The binder covered a patch of a Ribonuclease P protein component from the Patescibacteria group, where helices and loops border several strands. This surface mixes exposed hydrophobic side chains with polar and charged ones, including several arginines.

Target sequence: MLPRVNRLNKQKDFEAVFSRGKLKQDSFLLVRGLPNTYEFSRFGFIVSTRVSKKAVARNRLRRQMSEIIRINLKRIKKGFDIVLAARAKLVGVSYKEMEDVLLGLLKNMNIYV

Starting minibinder: SNMTAKQLKRLIKAFLKFVAEVIEQSGGNAEEAKEKFEKIKKEVEEAEDDDREKYKKLFDMLQDLLDEAAEALDQ

In silico complex, binder last:
Amino acid sequence: MLPRVNRLNKQKDFEAVFSRGKLKQDSFLLVRGLPNTYEFSRFGFIVSTRVSKKAVARNRLRRQMSEIIRINLKRIKKGFDIVLAARAKLVGVSYKEMEDVLLGLLKNMNIYV
Amino acid sequence: SNMTAKQLKRLIKAFLKFVAEVIEQSGGNAEEAKEKFEKIKKEVEEAEDDDREKYKKLFDMLQDLLDEAAEALDQ
């Protein structure tokens, strides 16, 4: 789904974002962003059991967030490592609403145009 | 994931900073979350270095605590 170069998948990279990333949040999402040294941005997704007890539902949320990012990738600034953590209120919102919330938060972080 | 216990412990220590920041922003509204945070932090410090299953459980608990602490921000 999301191109491999745009996936945050190494433990060390998650450590860096968790430790040094700039936090932004609203009722739906927690997002941490950290400048990287690449010509592309990388994304990681967290959905806890507190958000949903069902593994299938958590995986669907991760895929939906990843798809929104993939579709809008040209409008997202390059050079950032970003972790998106879903909050419980995100469950049950429409795809369009999730898109609006996610992209709006990235815009507030000055990485979406 | 294929993380070793050592890698997972490092990830947990970094994630503790993330959770601590959210609790700090919540102020007094996050008292219960703060108590849980300190207990989990102590369990991470006391866990044996090779106890991968314990670290997996603690990381899951911290992810839940992140959401709980964030909920306090909505108040």

The binder's first helix lay along target Gln11, Glu15 and Phe18, while its third faced target Leu30, Arg50 and Arg87. All structures and binding changes here were computed, not measured in the lab. Each design was compared with its parent, the best one up to that point.

## Alanine to methionine at 70

A70M sharply diminished predicted affinity. Binder Ala70 had nestled against target Leu30 and Arg87, hydrogen bonding to the latter through its backbone. With methionine, the binder could not be placed reliably, which suggests that this spot had little room for a longer side chain.

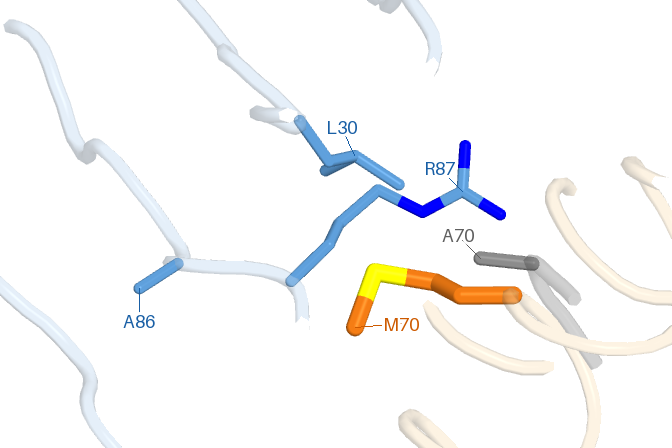
A70M beside target Leu30, Ala86 and Arg87, with the old side chain gray, the new one orange and the target's residues blue. Each close-up shows one of several predicted models, with close polar atoms joined by dashes; the text counts only contacts that most of the models share.

## Leucine to lysine at 11

L11K sent predicted binding steeply downward. Binder Leu11 had touched target Gln11, Phe14, Glu15 and Phe18, and the variant had no dependable bound structure. Putting a charge against two aromatic rings was probably too costly, even with a glutamate nearby.

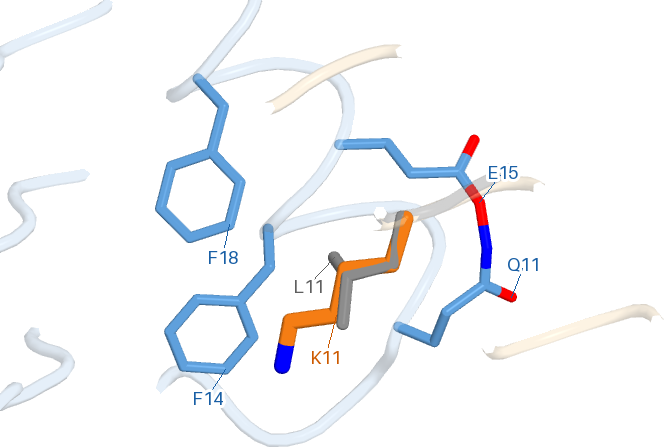
L11K overlaid on the parent's pose, with target Gln11, Phe14, Glu15 and Phe18.

## Aspartate to glutamate at 74

With D74E, the complex was predicted to form far less readily. The glutamate kept the salt bridge to target Arg87 and added a hydrogen bond to target Ser27. Elsewhere, binder Phe18 reached target Leu23, while the hydrogen bond between binder Gln25 and target Gln25 disappeared. These shifts do not explain so large a drop.

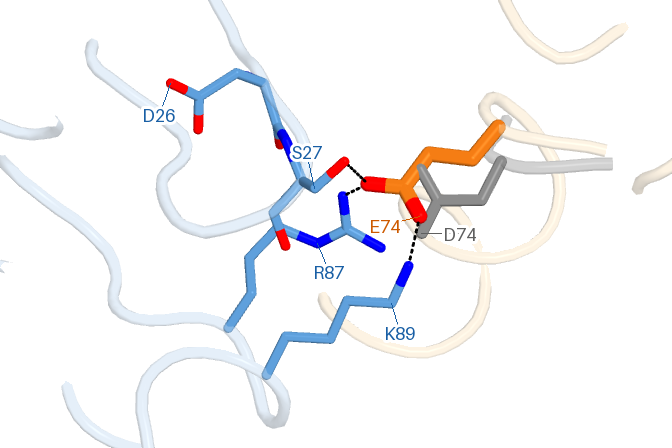
D74E with target Asp26, Ser27, Arg87 and Lys89.

## Positions 14 and 66

A14R+L66Q left modelled affinity far below the parent's. Binder Ala14 had rested on target Glu15 and Phe18, and binder Leu66 on target Leu30. No trustworthy pose remained. Crowding by the arginine or loss of the leucine's hydrophobic contact could each be responsible.

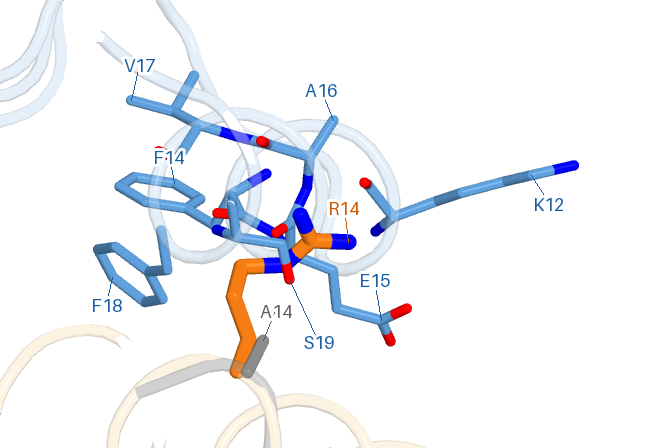
A14R superimposed on the parent's pose, near target Phe14, Glu15, Phe18 and Ser19.

## Positions 25, 71 and 73

For Q25N+E71I+L73A, the predicted direction of binding was downward. The binder's shorter Asn25 and Ala73 only grazed target Gln25, giving up a hydrogen bond and a packing contact, and Ile71 could not keep the salt bridge to target Arg50. A new bridge from binder Asp67 to target Arg87 apparently did not compensate.

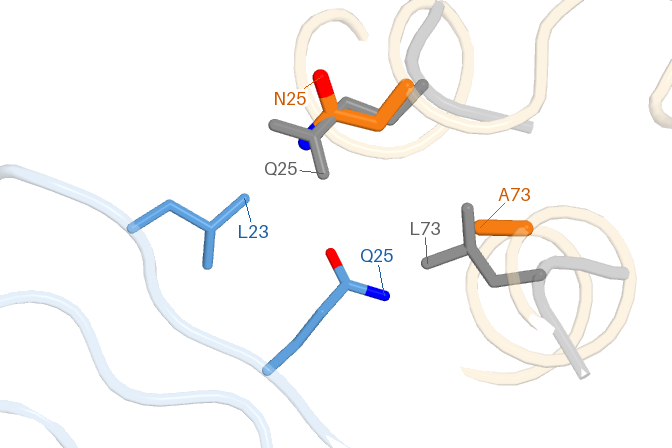
Q25N and L73A with target Leu23 and Gln25.

## Methionine to glutamine at 61

M61Q was expected to make the complex form more readily. Neither side chain at this third-helix position made lasting contact with the target, but binder Phe15 now reached target Ile46. The effect may have been indirect, through how the helices settled together. This design became the parent.

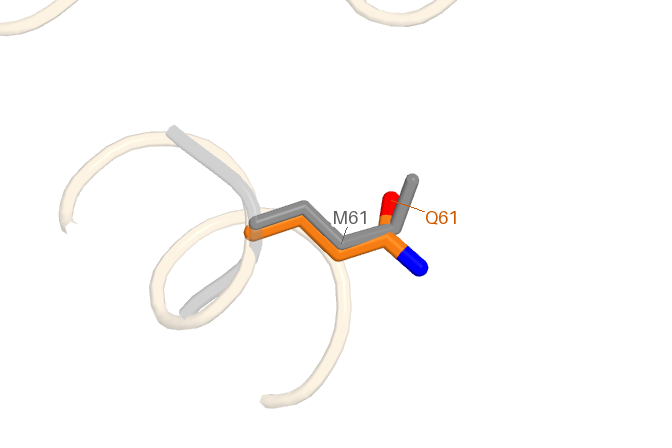
M61Q, with no target residue close enough to be drawn.

## Phenylalanine to leucine at 15

F15L lowered predicted affinity. Binder Phe15 had spanned target Phe18 and Ile46, whereas leucine reached only the former. Binder Lys17 also lost touch with target Ser19, though binder Phe18 picked up target Leu23. The larger ring seemed better suited to covering this hydrophobic patch.

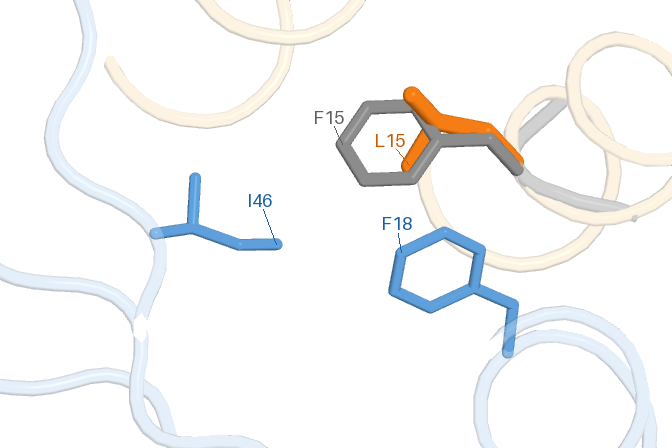
F15L with target Phe18 and Ile46.

## Positions 7 and 67

Q7M+D67R pushed modelled binding a long way down. Binder Gln7 had packed and hydrogen bonded with target Gln11, while binder Asp67 had paired with target Arg50 and the backbone of target Ala88. The variant yielded no convincing complex. Repulsion between the new arginine and target Arg50 and Arg87 is plausible, although that edit was not tested alone.

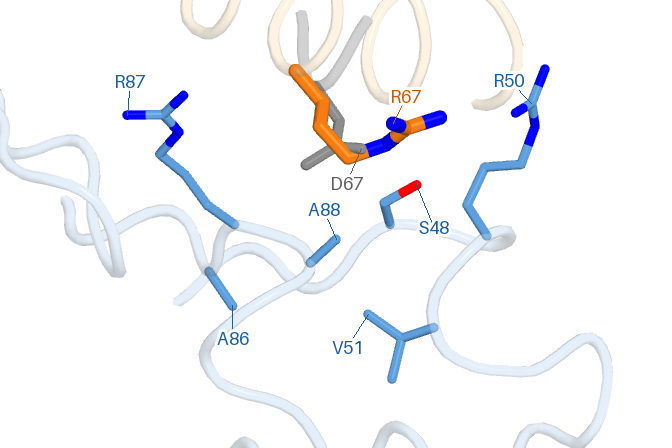
D67R among target Ser48, Arg50, Val51, Arg87 and Ala88.

## Positions 22 and 67

Given V22T+D67E, the binder was predicted to associate much less readily. Binder Val22 had only brushed target Leu23, and the threonine met target Leu30. Binder Glu67 kept the hydrogen bond to target Ala88 and spread onto target Val51 and Arg87, while the salt bridge to target Arg50 passed to binder Glu68. The contacts offer no clear reason for the large loss.

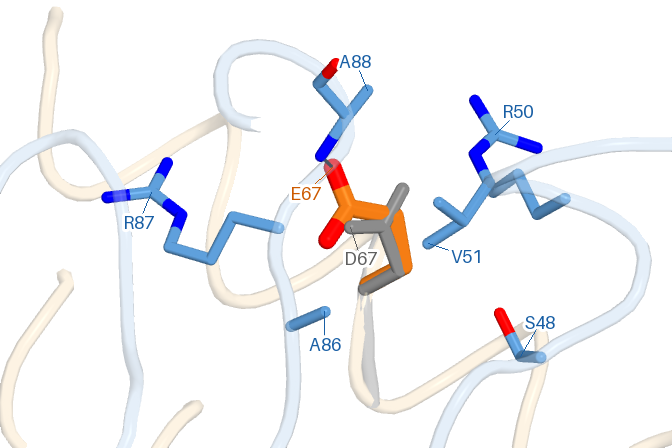
D67E among target Ser48, Arg50, Val51, Arg87 and Ala88.

## Positions 11 and 21

L11M+E21D reduced computed affinity. Binder Met11 kept all of the leucine's partners. Binder Asp21 held the salt bridge to target Arg32 but, being shorter, no longer lay against target Leu23. Despite new contacts with target Leu30 and Ser27, binder Phe15 left target Ile46 and binder Asp64 lost a hydrogen bond to the backbone of target Thr49. Either edit might have loosened the fit.

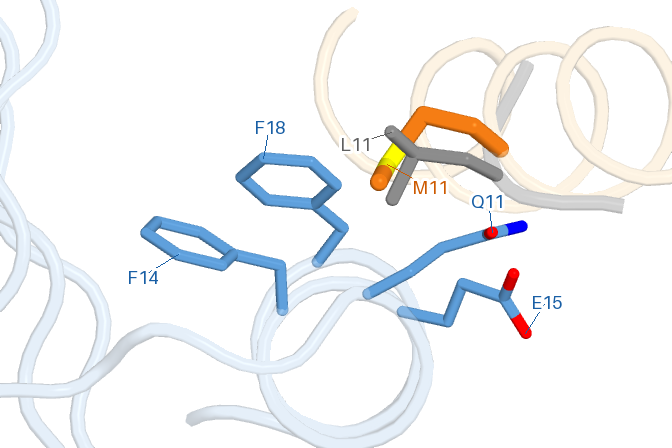
L11M with target Gln11, Phe14, Glu15 and Phe18.

## Glutamate to aspartate at 71

E71D moved predicted binding downward. The aspartate formed salt bridges with both target Arg50 and Arg87, where the glutamate had bridged only to Arg50. However, binder Phe15 again slipped off target Ile46, which may have mattered more.

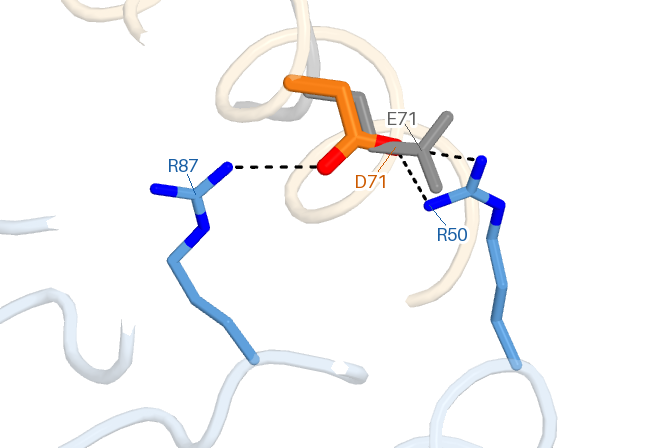
E71D with target Arg50 and Arg87.

## Positions 17, 25 and 63

With K17I+Q25K+Q63K, the modelled complex formed more readily. Binder Ile17 stayed on target Ser19, and binder Lys63 stayed on target Ile46. Binder Lys25 traded the hydrogen bond with target Gln25 for packing against target Leu23, a contact that suits lysine's long hydrocarbon stem. Which edit helped is unknown, and all three were carried forward.

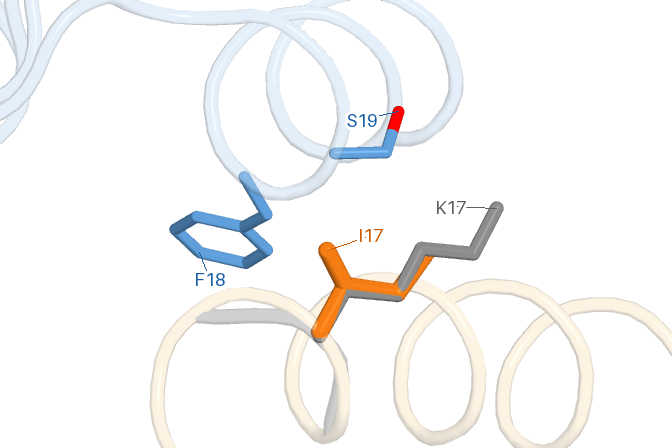
K17I with target Phe18 and Ser19.

## Position 71 on the new parent

This time, E71D left predicted affinity about where it was. The aspartate again bridged to target Arg50 and Arg87, but binder Phe15 kept hold of target Ile46. The extra salt bridge thus brought no evident gain in either setting, and the parent kept Glu71.

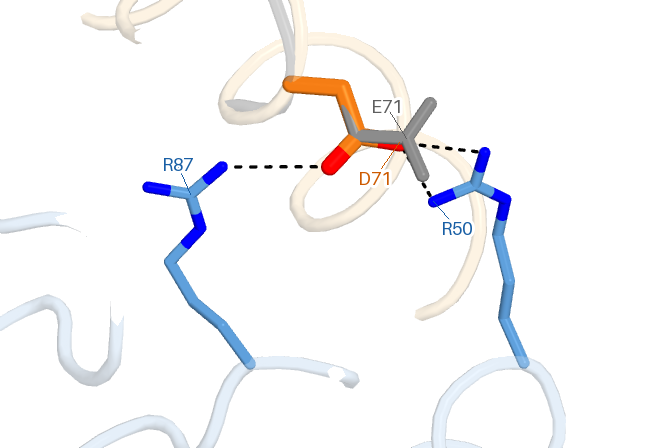
E71D on the updated parent, with target Arg50 and Arg87.

## Positions 10 and 67

Under R10H+D67Y, computed binding fell. Binder His10 lost the arginine's salt bridge to target Glu15. Binder Tyr67 lay against target Ser48, Arg50 and Arg87, hydrogen bonding to the backbone of target Ala86 instead of Ala88. Meanwhile, binder Leu11 left target Phe14, and binder Phe15 and Lys63 both left target Ile46. The bulky ring may have shifted the binder, or the missing salt bridge may have loosened it.

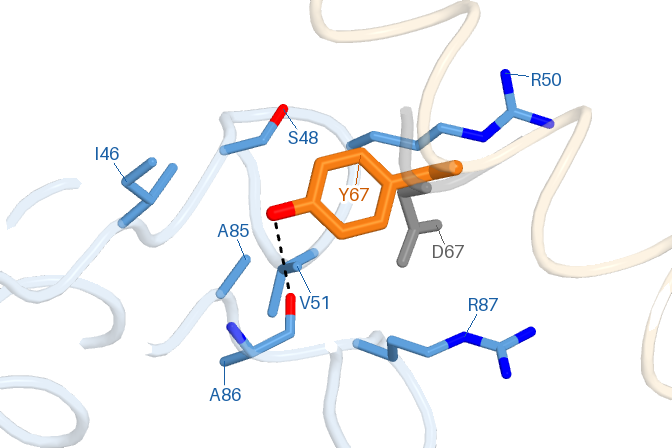
D67Y near target Ile46, Ser48, Arg50, Ala86 and Arg87.

## Positions 15 and 18

F15Y+F18R was predicted to make complex formation far less favorable. Both binder phenylalanines had pressed on target Phe18, with Phe15 also covering target Ile46 and binder Phe18 meeting target Arg32. No reliable binding arrangement emerged. A hydroxyl in the hydrophobic patch and a positive charge beside target Arg32 are both possible causes.

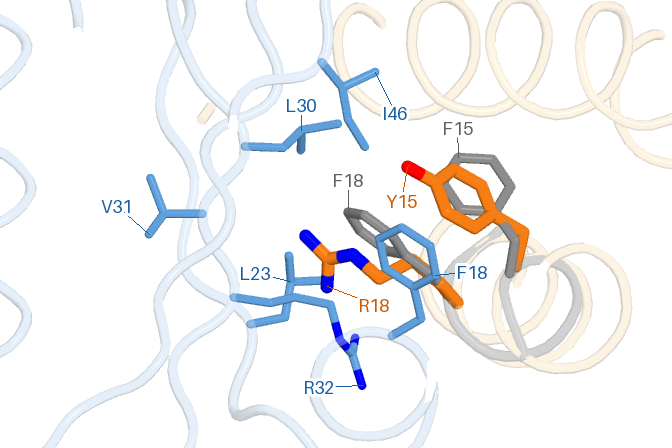
F15Y and F18R laid over the parent's pose, near target Phe18, Leu30, Arg32 and Ile46.

## Positions 55 and 67

Y55F+D67I improved predicted affinity. Binder position 55 had no steady target partner before or after. Binder Ile67 gave up the aspartate's polar bonds and packed against target Arg50, Val51 and Arg87, while binder Glu68 took over the salt bridge to target Arg50. A compact hydrophobic side chain may suit the valine and the arginines' stems, though Y55F could also have contributed. Both edits were kept.

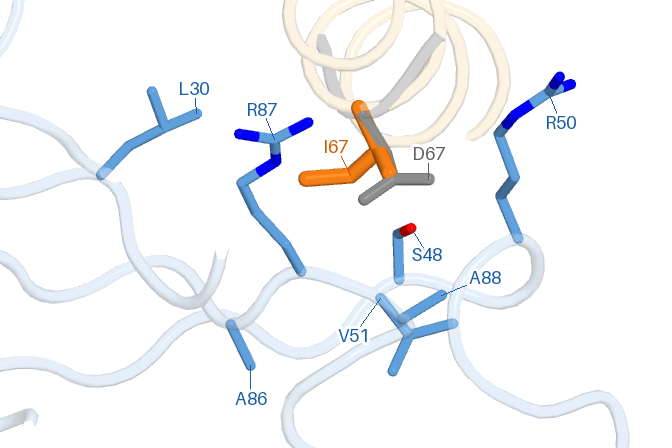
D67I among target Leu30, Arg50, Val51, Arg87 and Ala88.

## What this target wants

The best design combined K17I+Q25K+Y55F+M61Q+Q63K+D67I. It had a confidently modelled interface and was predicted to bind far better than the starting binder.

Final sequence: SNMTAKQLKRLIKAFLIFVAEVIEKSGGNAEEAKEKFEKIKKEVEEAEDDDREKFKKLFDQLKDLLIEAAEALDQ

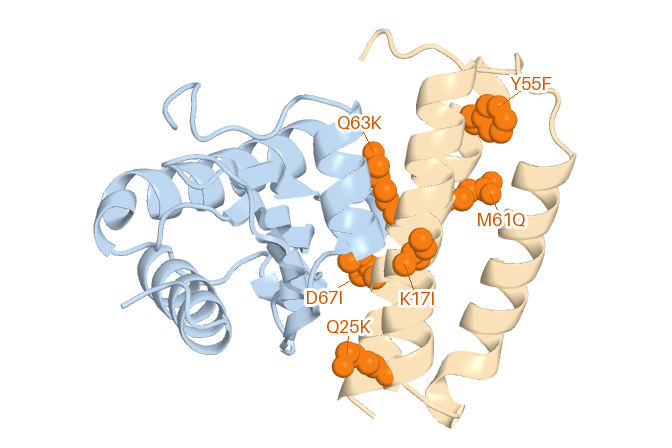
The final complex, with the target pale blue, the binder pale orange and side chains that differ from the start as orange spheres.

The predictions favor a hydrophobic center, with binder Leu11, Phe15 and Phe18 gathered around target Phe18 and binder Leu66 and a small Ala70 against target Leu30. Phe15's reach to target Ile46 appears valuable, since every design that lost just such a contact from a modelled pose fared worse.

Around that center, the favored design paired binder Arg10 with target Glu15, binder Glu21 with target Arg32, binder Glu68 and Glu71 with target Arg50, and binder Asp74 with target Arg87. Binder Asp64 hydrogen bonded along target Ser48 to Arg50. Isoleucine at binder position 67 and lysine at 25 added packing, although both arrived with other edits.

The predictions argue against a charge at binder position 11, a smaller side chain at 15, bulk at 70 and a longer acid at 74. More tentatively, they disfavor arginine at 14, 18 or 67. Extra polar contacts alone were no guarantee of stronger predicted binding.